# Fitting a nanobody to a Streptomyces RapZ C-terminal domain protein

How do you grip a surface where greasy side chains sit among charges, histidines and exposed backbone? Burying hydrocarbon is usually favorable, but a polar group stripped of its water needs a new partner. That is the problem posed by this site, which spans helices, loops and a strand on a RapZ C-terminal domain-containing protein from Streptomyces.

Target sequence: MASIRITSYGTGHNDAPTAPDPVVVDTTALRNPPDDPAVRARLTQLTGRHADVAAYVLATPGAHDLIDNARRSIEQRIEGGEQRIDVHVHCYGGRHRSVAIAELLAVDLSVLDDYVHIHHRHIDQPILPARTTA

Starting nanobody, 122 residues: QVQLVESGGALVQPGGSLRLSCAASGFTSDYYAMRWYRQAPGKEREWVAGIVIINGYTSYEDSVEGRFTISRDDARNTVYLQMNSLKPEDTAVYYCTKVEIDEEEDTLKTYWGQGTQVTVSS

Computed backbone of the complex, before any changes:
């Protein structure tokens, strides 16, 4: 039985979690509420714990593959005998994409009969300016 | 309170079909998965199928893929397991579960139903 520790974070806060060999899940290519005028006013003020943000993020093509790939990596480590697996899920701001994907990954992993712990490192931090504008 | 009530277990001949239902009540979160597990006499409990409710994503244990289908009716808060081409090896007590994130404990919380018996025998 392994311990799986999922930490979400935002790279823009220069405060990344540390572990010797984490599974890294990069969510920065997924749809980002602050970047989309249609949803920006409503969704930016929510976090990735809100179902509307999760559904918005999951509508990105390839979002399921990101979760599936992370799950396969974790399963391979457990099969290889690892007792503790650190999983670092990031986006730029650490409030929306990485939070939503971390929560969905945790629910998906529950089938493995292993302990799953979830920590959202930057969910309460200020909303950062968008890195790219059109 | 979260409650899960399974139904539909029966005695059926090999090659037959059954549909199990799991009615859920007492939801606390939109982030959750529903799963079916089974336990045969003298064996460990095993996962069979799952669905992530927010997006309908389904997954199956290898030995049932292609024969079993998990589905949902969100209006009724009910999850189904359609079991086709049943084999004697599918004989077990089938349990419905719900898994959600416990935001106070930062971990997962799993709720279990009481189970429904499926027997595949001539």
């Amino acid at each position: 039985m392994a311990s799986i520790r999922i930490t979400s974070y935002g790279t823009g806060h220069n405060d990344a979690p540390t572990a010797p060999d984490p599974v890294v899940v990069d969510t920065t290519a997924l749809r980002n509420p602050p970047d989309d005028p249609a949803v920006r006013a409503r969704l930016t003020q929510l976090t990735g714990r809100h179902a509307d943000v999760a559904a918005y993020v999951l509508a990105t093509p390839g979002a399921h593959d990101l979760i599936d790939n992370a799950r396969r990596s974790i399963e391979q480590r457990i099969e290889g005998g690892e007792q503790r697996i650190d999983v670092h899920v990031h986006c730029y701001g650490g409030r929306h994409r990485s939070v939503a994907i971390a929560e969905l990954l945790a629910v998906d992993l529950s089938v493995l009969d292993d302990y799953v712990h979830i920590h959202h490192r930057h969910i309460d931090q200020p909303i950062l300016p968008a890195r790219t504008t059109a | 309170q979260v409650q899960l009530v399974e139904s539909g277990g029966a005695l059926v001949q090999p090659g037959g079909s059954l549909r199990l239902s799991c009615a859920a009540s007492g939801f606390t979160s939109d982030y959750y998965a529903m799963r079916w597990y089974r336990q045969a006499p003298g064996k460990e409990r095993e996962w069979v199928a799952g669905i992530v409710i927010i997006n309908g994503y389904t997954s199956y244990e290898d030995s049932v893929e292609g024969r079993f289908t998990i589905s949902r009716d969100d209006a009724r808060n009910t999850v189904y397991l359609q079991m086709n081409s049943l084999k004697p090896e599918d004989t077990a007590v089938y349990y419905c579960t719900k898994v959600e994130i416990d935001e106070e404990e930062d971990t997962l919380k799993t709720y279990w139903g009481q189970g429904t018996q499926v027997t595949v025998s001539s």

All structures and binding effects here are computed predictions, not measurements. Numbering is sequential along each chain rather than by antibody convention, and CDR1, CDR2 and CDR3 are the nanobody's binding loops. Each variant is made from, and compared with, the best design so far: the incumbent.

1. Does I54V in CDR2 compromise binding relative to the starting design? Prediction: No, it roughly matches it. The binder's Ile54 rests against the target's helical Ala51 and Ala54, while valine, one carbon smaller, keeps only Ala51. The lost contact seems to matter little, and the starting design remains the incumbent.

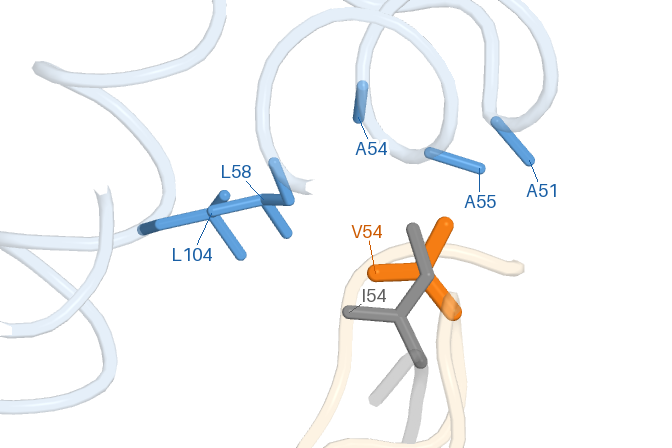
I54V beside target Ala51, Ala54 and Leu58, with the old side chain gray, the new one orange and target residues blue. Each close-up shows one of several predicted models, with close polar atoms joined by dashes; the text counts only contacts that most of the models share.

2. Does binding rise after D106E in CDR3? Prediction: Yes, it rises. The binder's Asp106 touches target His117 and pairs backbone to backbone with Ile118. Glutamate keeps these contacts, reaches target His119 and hydrogen-bonds to both histidines. Since the charge is unchanged, the extra methylene probably helps by bringing the carboxylate within range of the rings. D106E is carried forward.

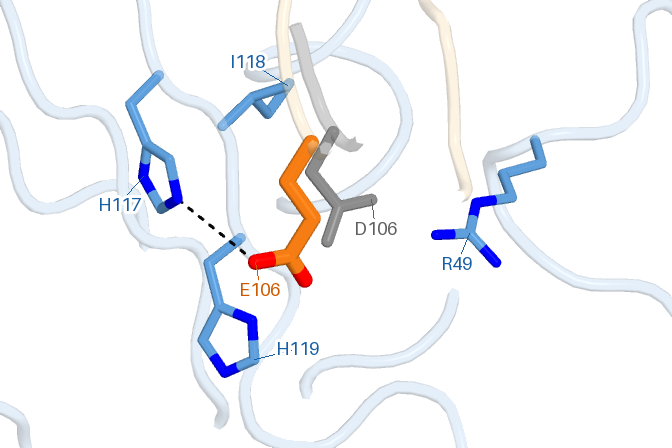
D106E beside target His117, Ile118 and His119.

3. What affinity change is expected from Y31F in CDR1 with L108G in CDR3? Prediction: A large decrease. Lacking tyrosine's hydroxyl, binder Phe31 loses the hydrogen bond to the target's Gly48 backbone, along with packing against Gly48 and Arg49. Binder Gly108 gains a backbone bond to target Val116 but gives up leucine's packing against Ala106, Ser110 and Val116, and may loosen the loop. Either mutation could be responsible, and neither is kept.

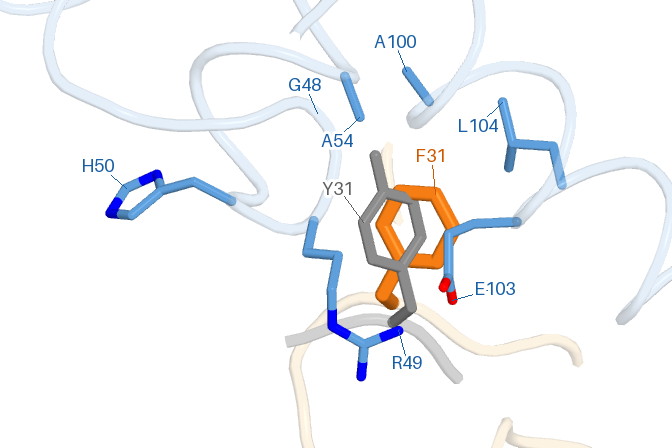
Y31F among target Gly48, Arg49, Ala54, Glu103 and Leu104.

4. Does N55I in CDR2 compromise binding relative to the incumbent? Prediction: No, it's an improvement. The binder's Asn55 hydrogen-bonds to target His64, whereas isoleucine nestles against Leu58, His64 and Leu104. Nearby, binder Ile54 gains contact with target Leu104, and binder Val52 with target Val107. Covering this leucine-lined patch appears to be worth more than the polar bond. N55I joins the incumbent.

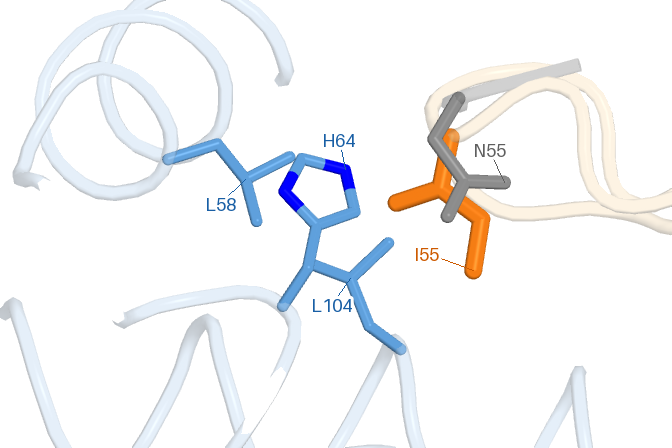
N55I near target Leu58, His64 and Leu104, with the old binder laid onto the new pose.

5. Does binding strengthen after E103Y in CDR3? Prediction: No, it stays about flat. The binder's Glu103 forms a salt bridge with target Arg49 but also sits near the like charge of the target's own Glu103. Tyrosine lies against both and hydrogen-bonds to the target glutamate. Losing an attraction and a repulsion together plausibly cancels out. The incumbent keeps glutamate.

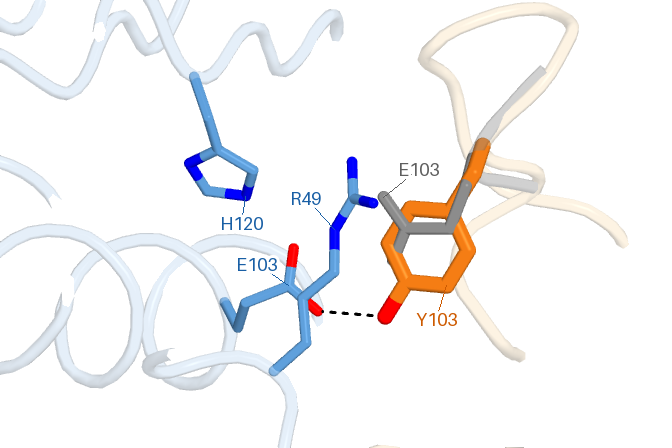
E103Y beside target Arg49, Glu103 and His120.

6. What affinity change is expected from Y32L in CDR1 with T107Y in CDR3? Prediction: A large decrease. Binder Tyr32 only grazes target Val107, and leucine finds no lasting contact. Binder Thr107 lies against target Tyr115 and hydrogen-bonds to the Val116 backbone, interactions that tyrosine trades for contact with His117. A poorer fit along the strand is a plausible cause, but the pair cannot rule out a role for Tyr32 in supporting its own loop. Both mutations are dropped.

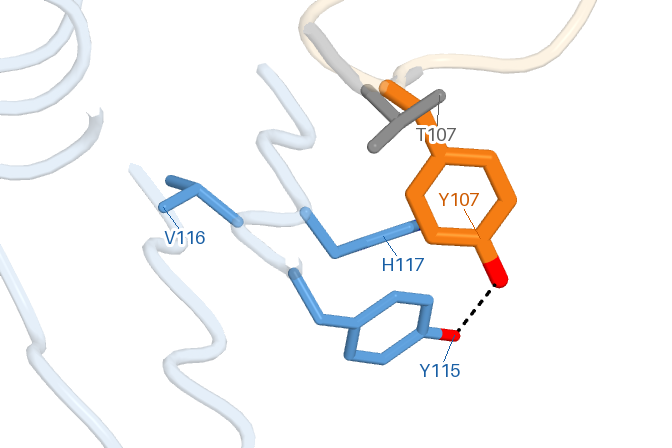
T107Y alongside target Tyr115, Val116 and His117.

7. Does I101M in CDR3 weaken binding relative to the incumbent? Prediction: Yes, severely. The binder's Ile101 bridges the target's helix, at Glu103 and Val107, and its strand, at Ile118. Methionine retains only Ile118. Both side chains are hydrophobic and similar in size, so shape is the likely difference: branched isoleucine seems to fill a space that flexible, unbranched methionine does not. Ile101 stays.

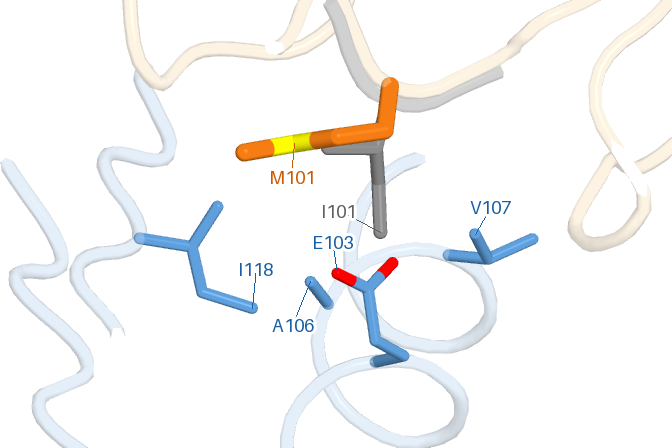
I101M among target Glu103, Ala106, Val107 and Ile118.

8. Does binding rise after Y57D in CDR2 with E106H in CDR3? Prediction: No, it falls. Binder Tyr57 leans on target His64 and Asp68 and hydrogen-bonds to the latter. Aspartate bonds only to His64 and brings negative charge toward an acidic neighbor. Binder His106 keeps its contact with target His117 and backbone pairing with Ile118, but loses glutamate's hydrogen bonds to the histidines. Either change could contribute, and the incumbent stands.

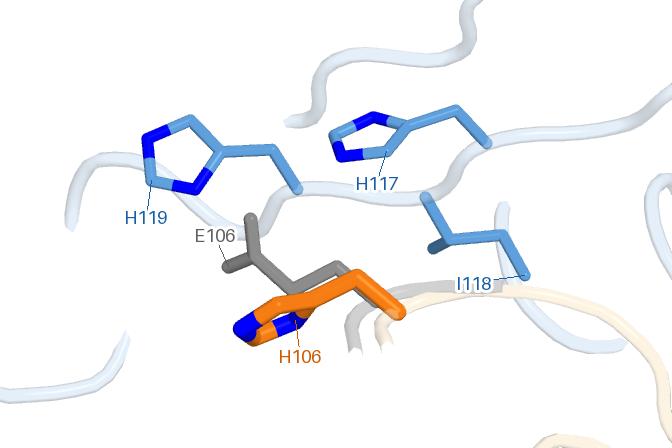
E106H beside target His117, Ile118 and His119.

9. What affinity change is expected from D30I in CDR1 with L108A in CDR3? Prediction: An increase. Binder Ile30 still touches target Ala51, though without aspartate's bond to its backbone. Binder Ala108 lets go of target Ser110, stays against Val116 and gains a backbone-to-backbone bond there. Meanwhile, binder Arg35 adds bonds to the backbone of target Val107 and Asp108. The smaller alanine may let CDR3 settle against the strand, but the credit cannot be divided. Both mutations are carried forward.

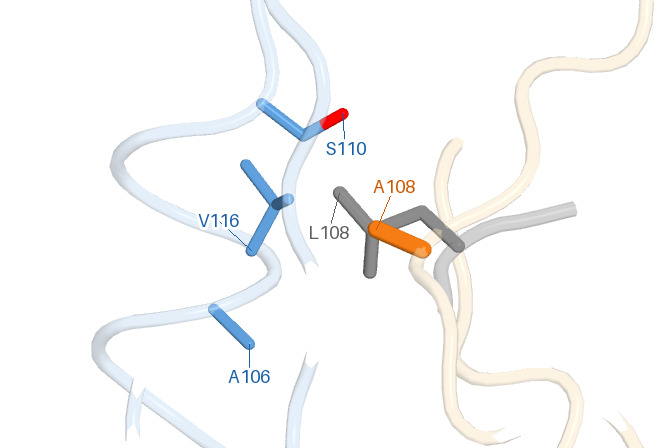
L108A near target Ala106, Ser110 and Val116.

10. Does R35N in CDR1 compromise binding relative to the incumbent? Prediction: Yes, by a wide margin. The binder's Arg35 hydrogen-bonds to the backbone of target Val107, Asp108 and Ser110, at a helix end where carbonyls typically lack partners. With asparagine, the nanobody docks differently and residue 35 bonds to target Asp52 instead. A small polar side chain may be unable to fill the original spot. Arg35 stays.

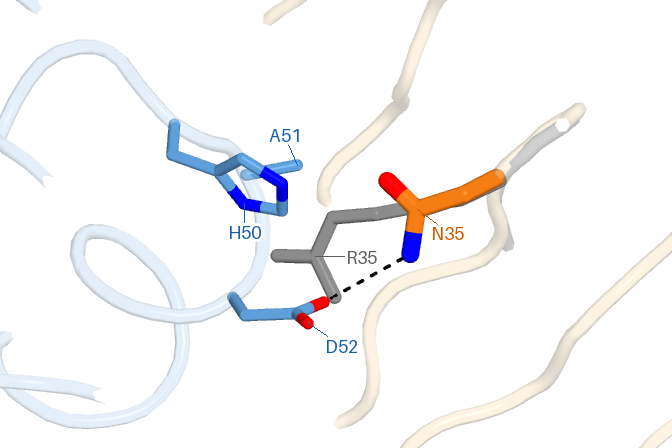
R35N with target His50, Ala51 and Asp52, the old binder laid onto the new pose.

11. Does binding rise after I55N in CDR2? Prediction: No, it falls sharply. Restoring the binder's asparagine recovers the hydrogen bond to target His64 but sacrifices packing against Leu58 and Leu104. Binder Ile54 also loses target Leu104. This mirrors variant 4 in a newer background, reinforcing the inference that the patch favors a hydrophobic partner. The incumbent keeps Ile55.

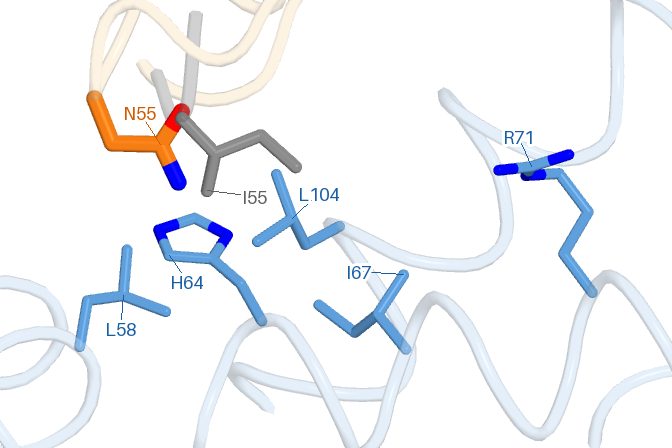
I55N among target Leu58, His64, Ile67 and Leu104.

12. What is the expected affinity change for R35H in CDR1? Prediction: None to speak of. The binder's histidine loses arginine's backbone bonds and rests against target Val111, while binder Val99 picks up target Ser110. Those bonds therefore appear replaceable, perhaps because the ring offers packing near the helix end that asparagine does not. With no clear gain, Arg35 remains.

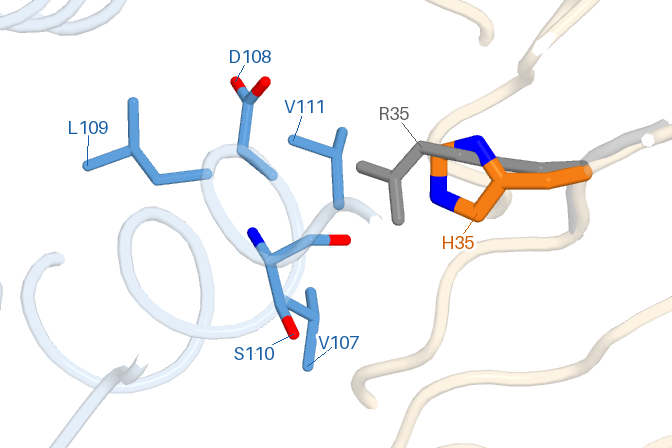
R35H beside the target stretch from Val107 to Val111.

13. Does T110Q in CDR3 weaken binding relative to the incumbent? Prediction: No, it comes out about level. The binder's Thr110 merely brushes target Ser110, and glutamine is similarly peripheral beside target Leu112. Binder Thr107 loses its bond to the target's Val116 backbone at little apparent cost, so that bond alone probably does not explain variant 6. The incumbent is unchanged.

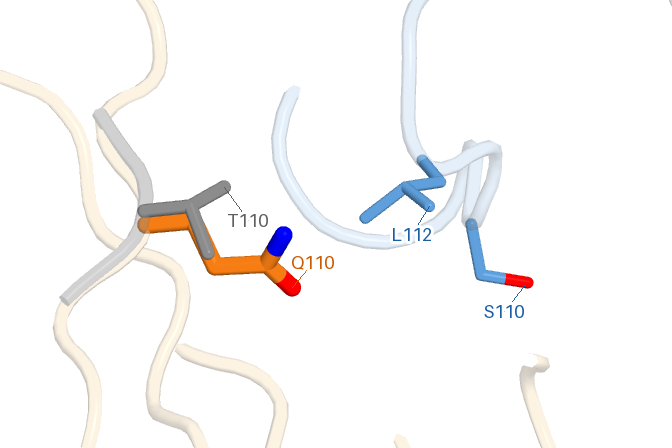
T110Q near target Ser110 and Leu112.

14. Does binding strengthen after I55Y in CDR2 with A108L in CDR3? Prediction: No, it falls. Binder Tyr55 loses target Leu58, although it reaches Ile67 and hydrogen-bonds to Asp68 and the His64 backbone. Binder Leu108 adds packing against target Ala106 and Ser110 but forfeits backbone pairing with Val116. Binder Arg35 and Tyr37 also lose bonds to the target's backbone. Extra bulk at either position may shift the fit, and neither mutation is kept.

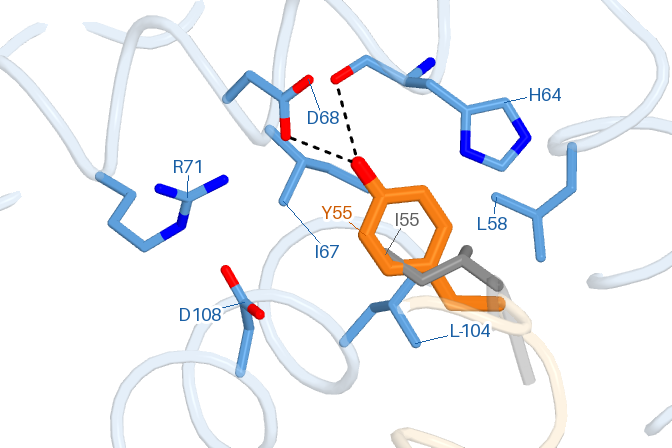
I55Y among target Leu58, His64, Ile67, Asp68 and Leu104.

15. What is the expected affinity change for R35S in CDR1? Prediction: A large decrease. The binder's serine loses arginine's bonds at the helix end and bonds to target Asp52 as the nanobody takes up a different position. This echoes asparagine and suggests that residue 35 needs enough reach or bulk to engage its original site. The mutation is dropped.

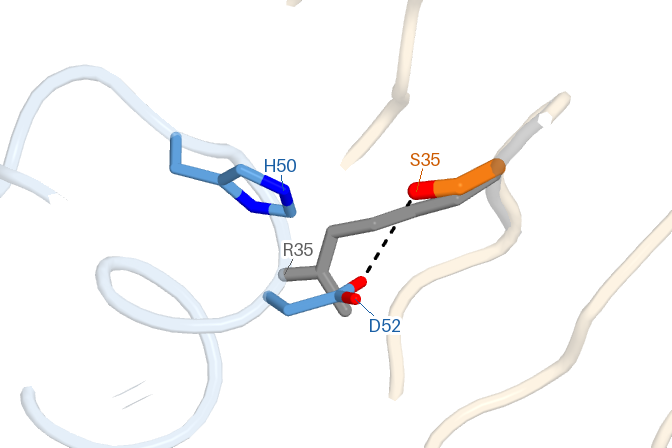
R35S with target His50 and Asp52, the old binder laid onto the new pose.

The best design overall is variant 9, carrying D30I, N55I, D106E and L108A. It is predicted to bind far better than the starting nanobody, and its interface is modelled with confidence.

Final sequence: QVQLVESGGALVQPGGSLRLSCAASGFTSIYYAMRWYRQAPGKEREWVAGIVIIIGYTSYEDSVEGRFTISRDDARNTVYLQMNSLKPEDTAVYYCTKVEIDEEEETAKTYWGQGTQVTVSS

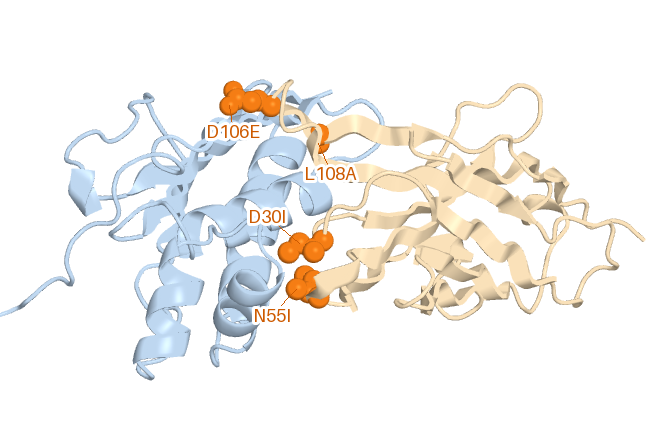
The final complex, with the target pale blue, the binder pale orange and the side chains that differ from the start as orange spheres.

So what does this target want? On its helices, the predictions favor branched hydrophobic side chains: binder Ile55 against target Leu58 and Leu104, and binder Ile101 between target Val107 and the strand's Ile118. Along that strand, they favor backbone pairing, with binder Glu106 long enough to reach target His119. At the helix end, binder position 35 does about equally well with arginine's hydrogen bonds or histidine's packing. The favored binder also has Ile30, aromatic Tyr31 and Tyr57, and compact Thr107 and Ala108, though the evidence for these comes only from paired mutations.

The predictions argue against asparagine or serine at binder position 35, asparagine at 55 and methionine at 101. They also disfavor the pairs Y31F with L108G, Y32L with T107Y, Y57D with E106H, and I55Y with A108L. Binder positions 54, 103 and 110 look more forgiving, at least for the substitutions tried.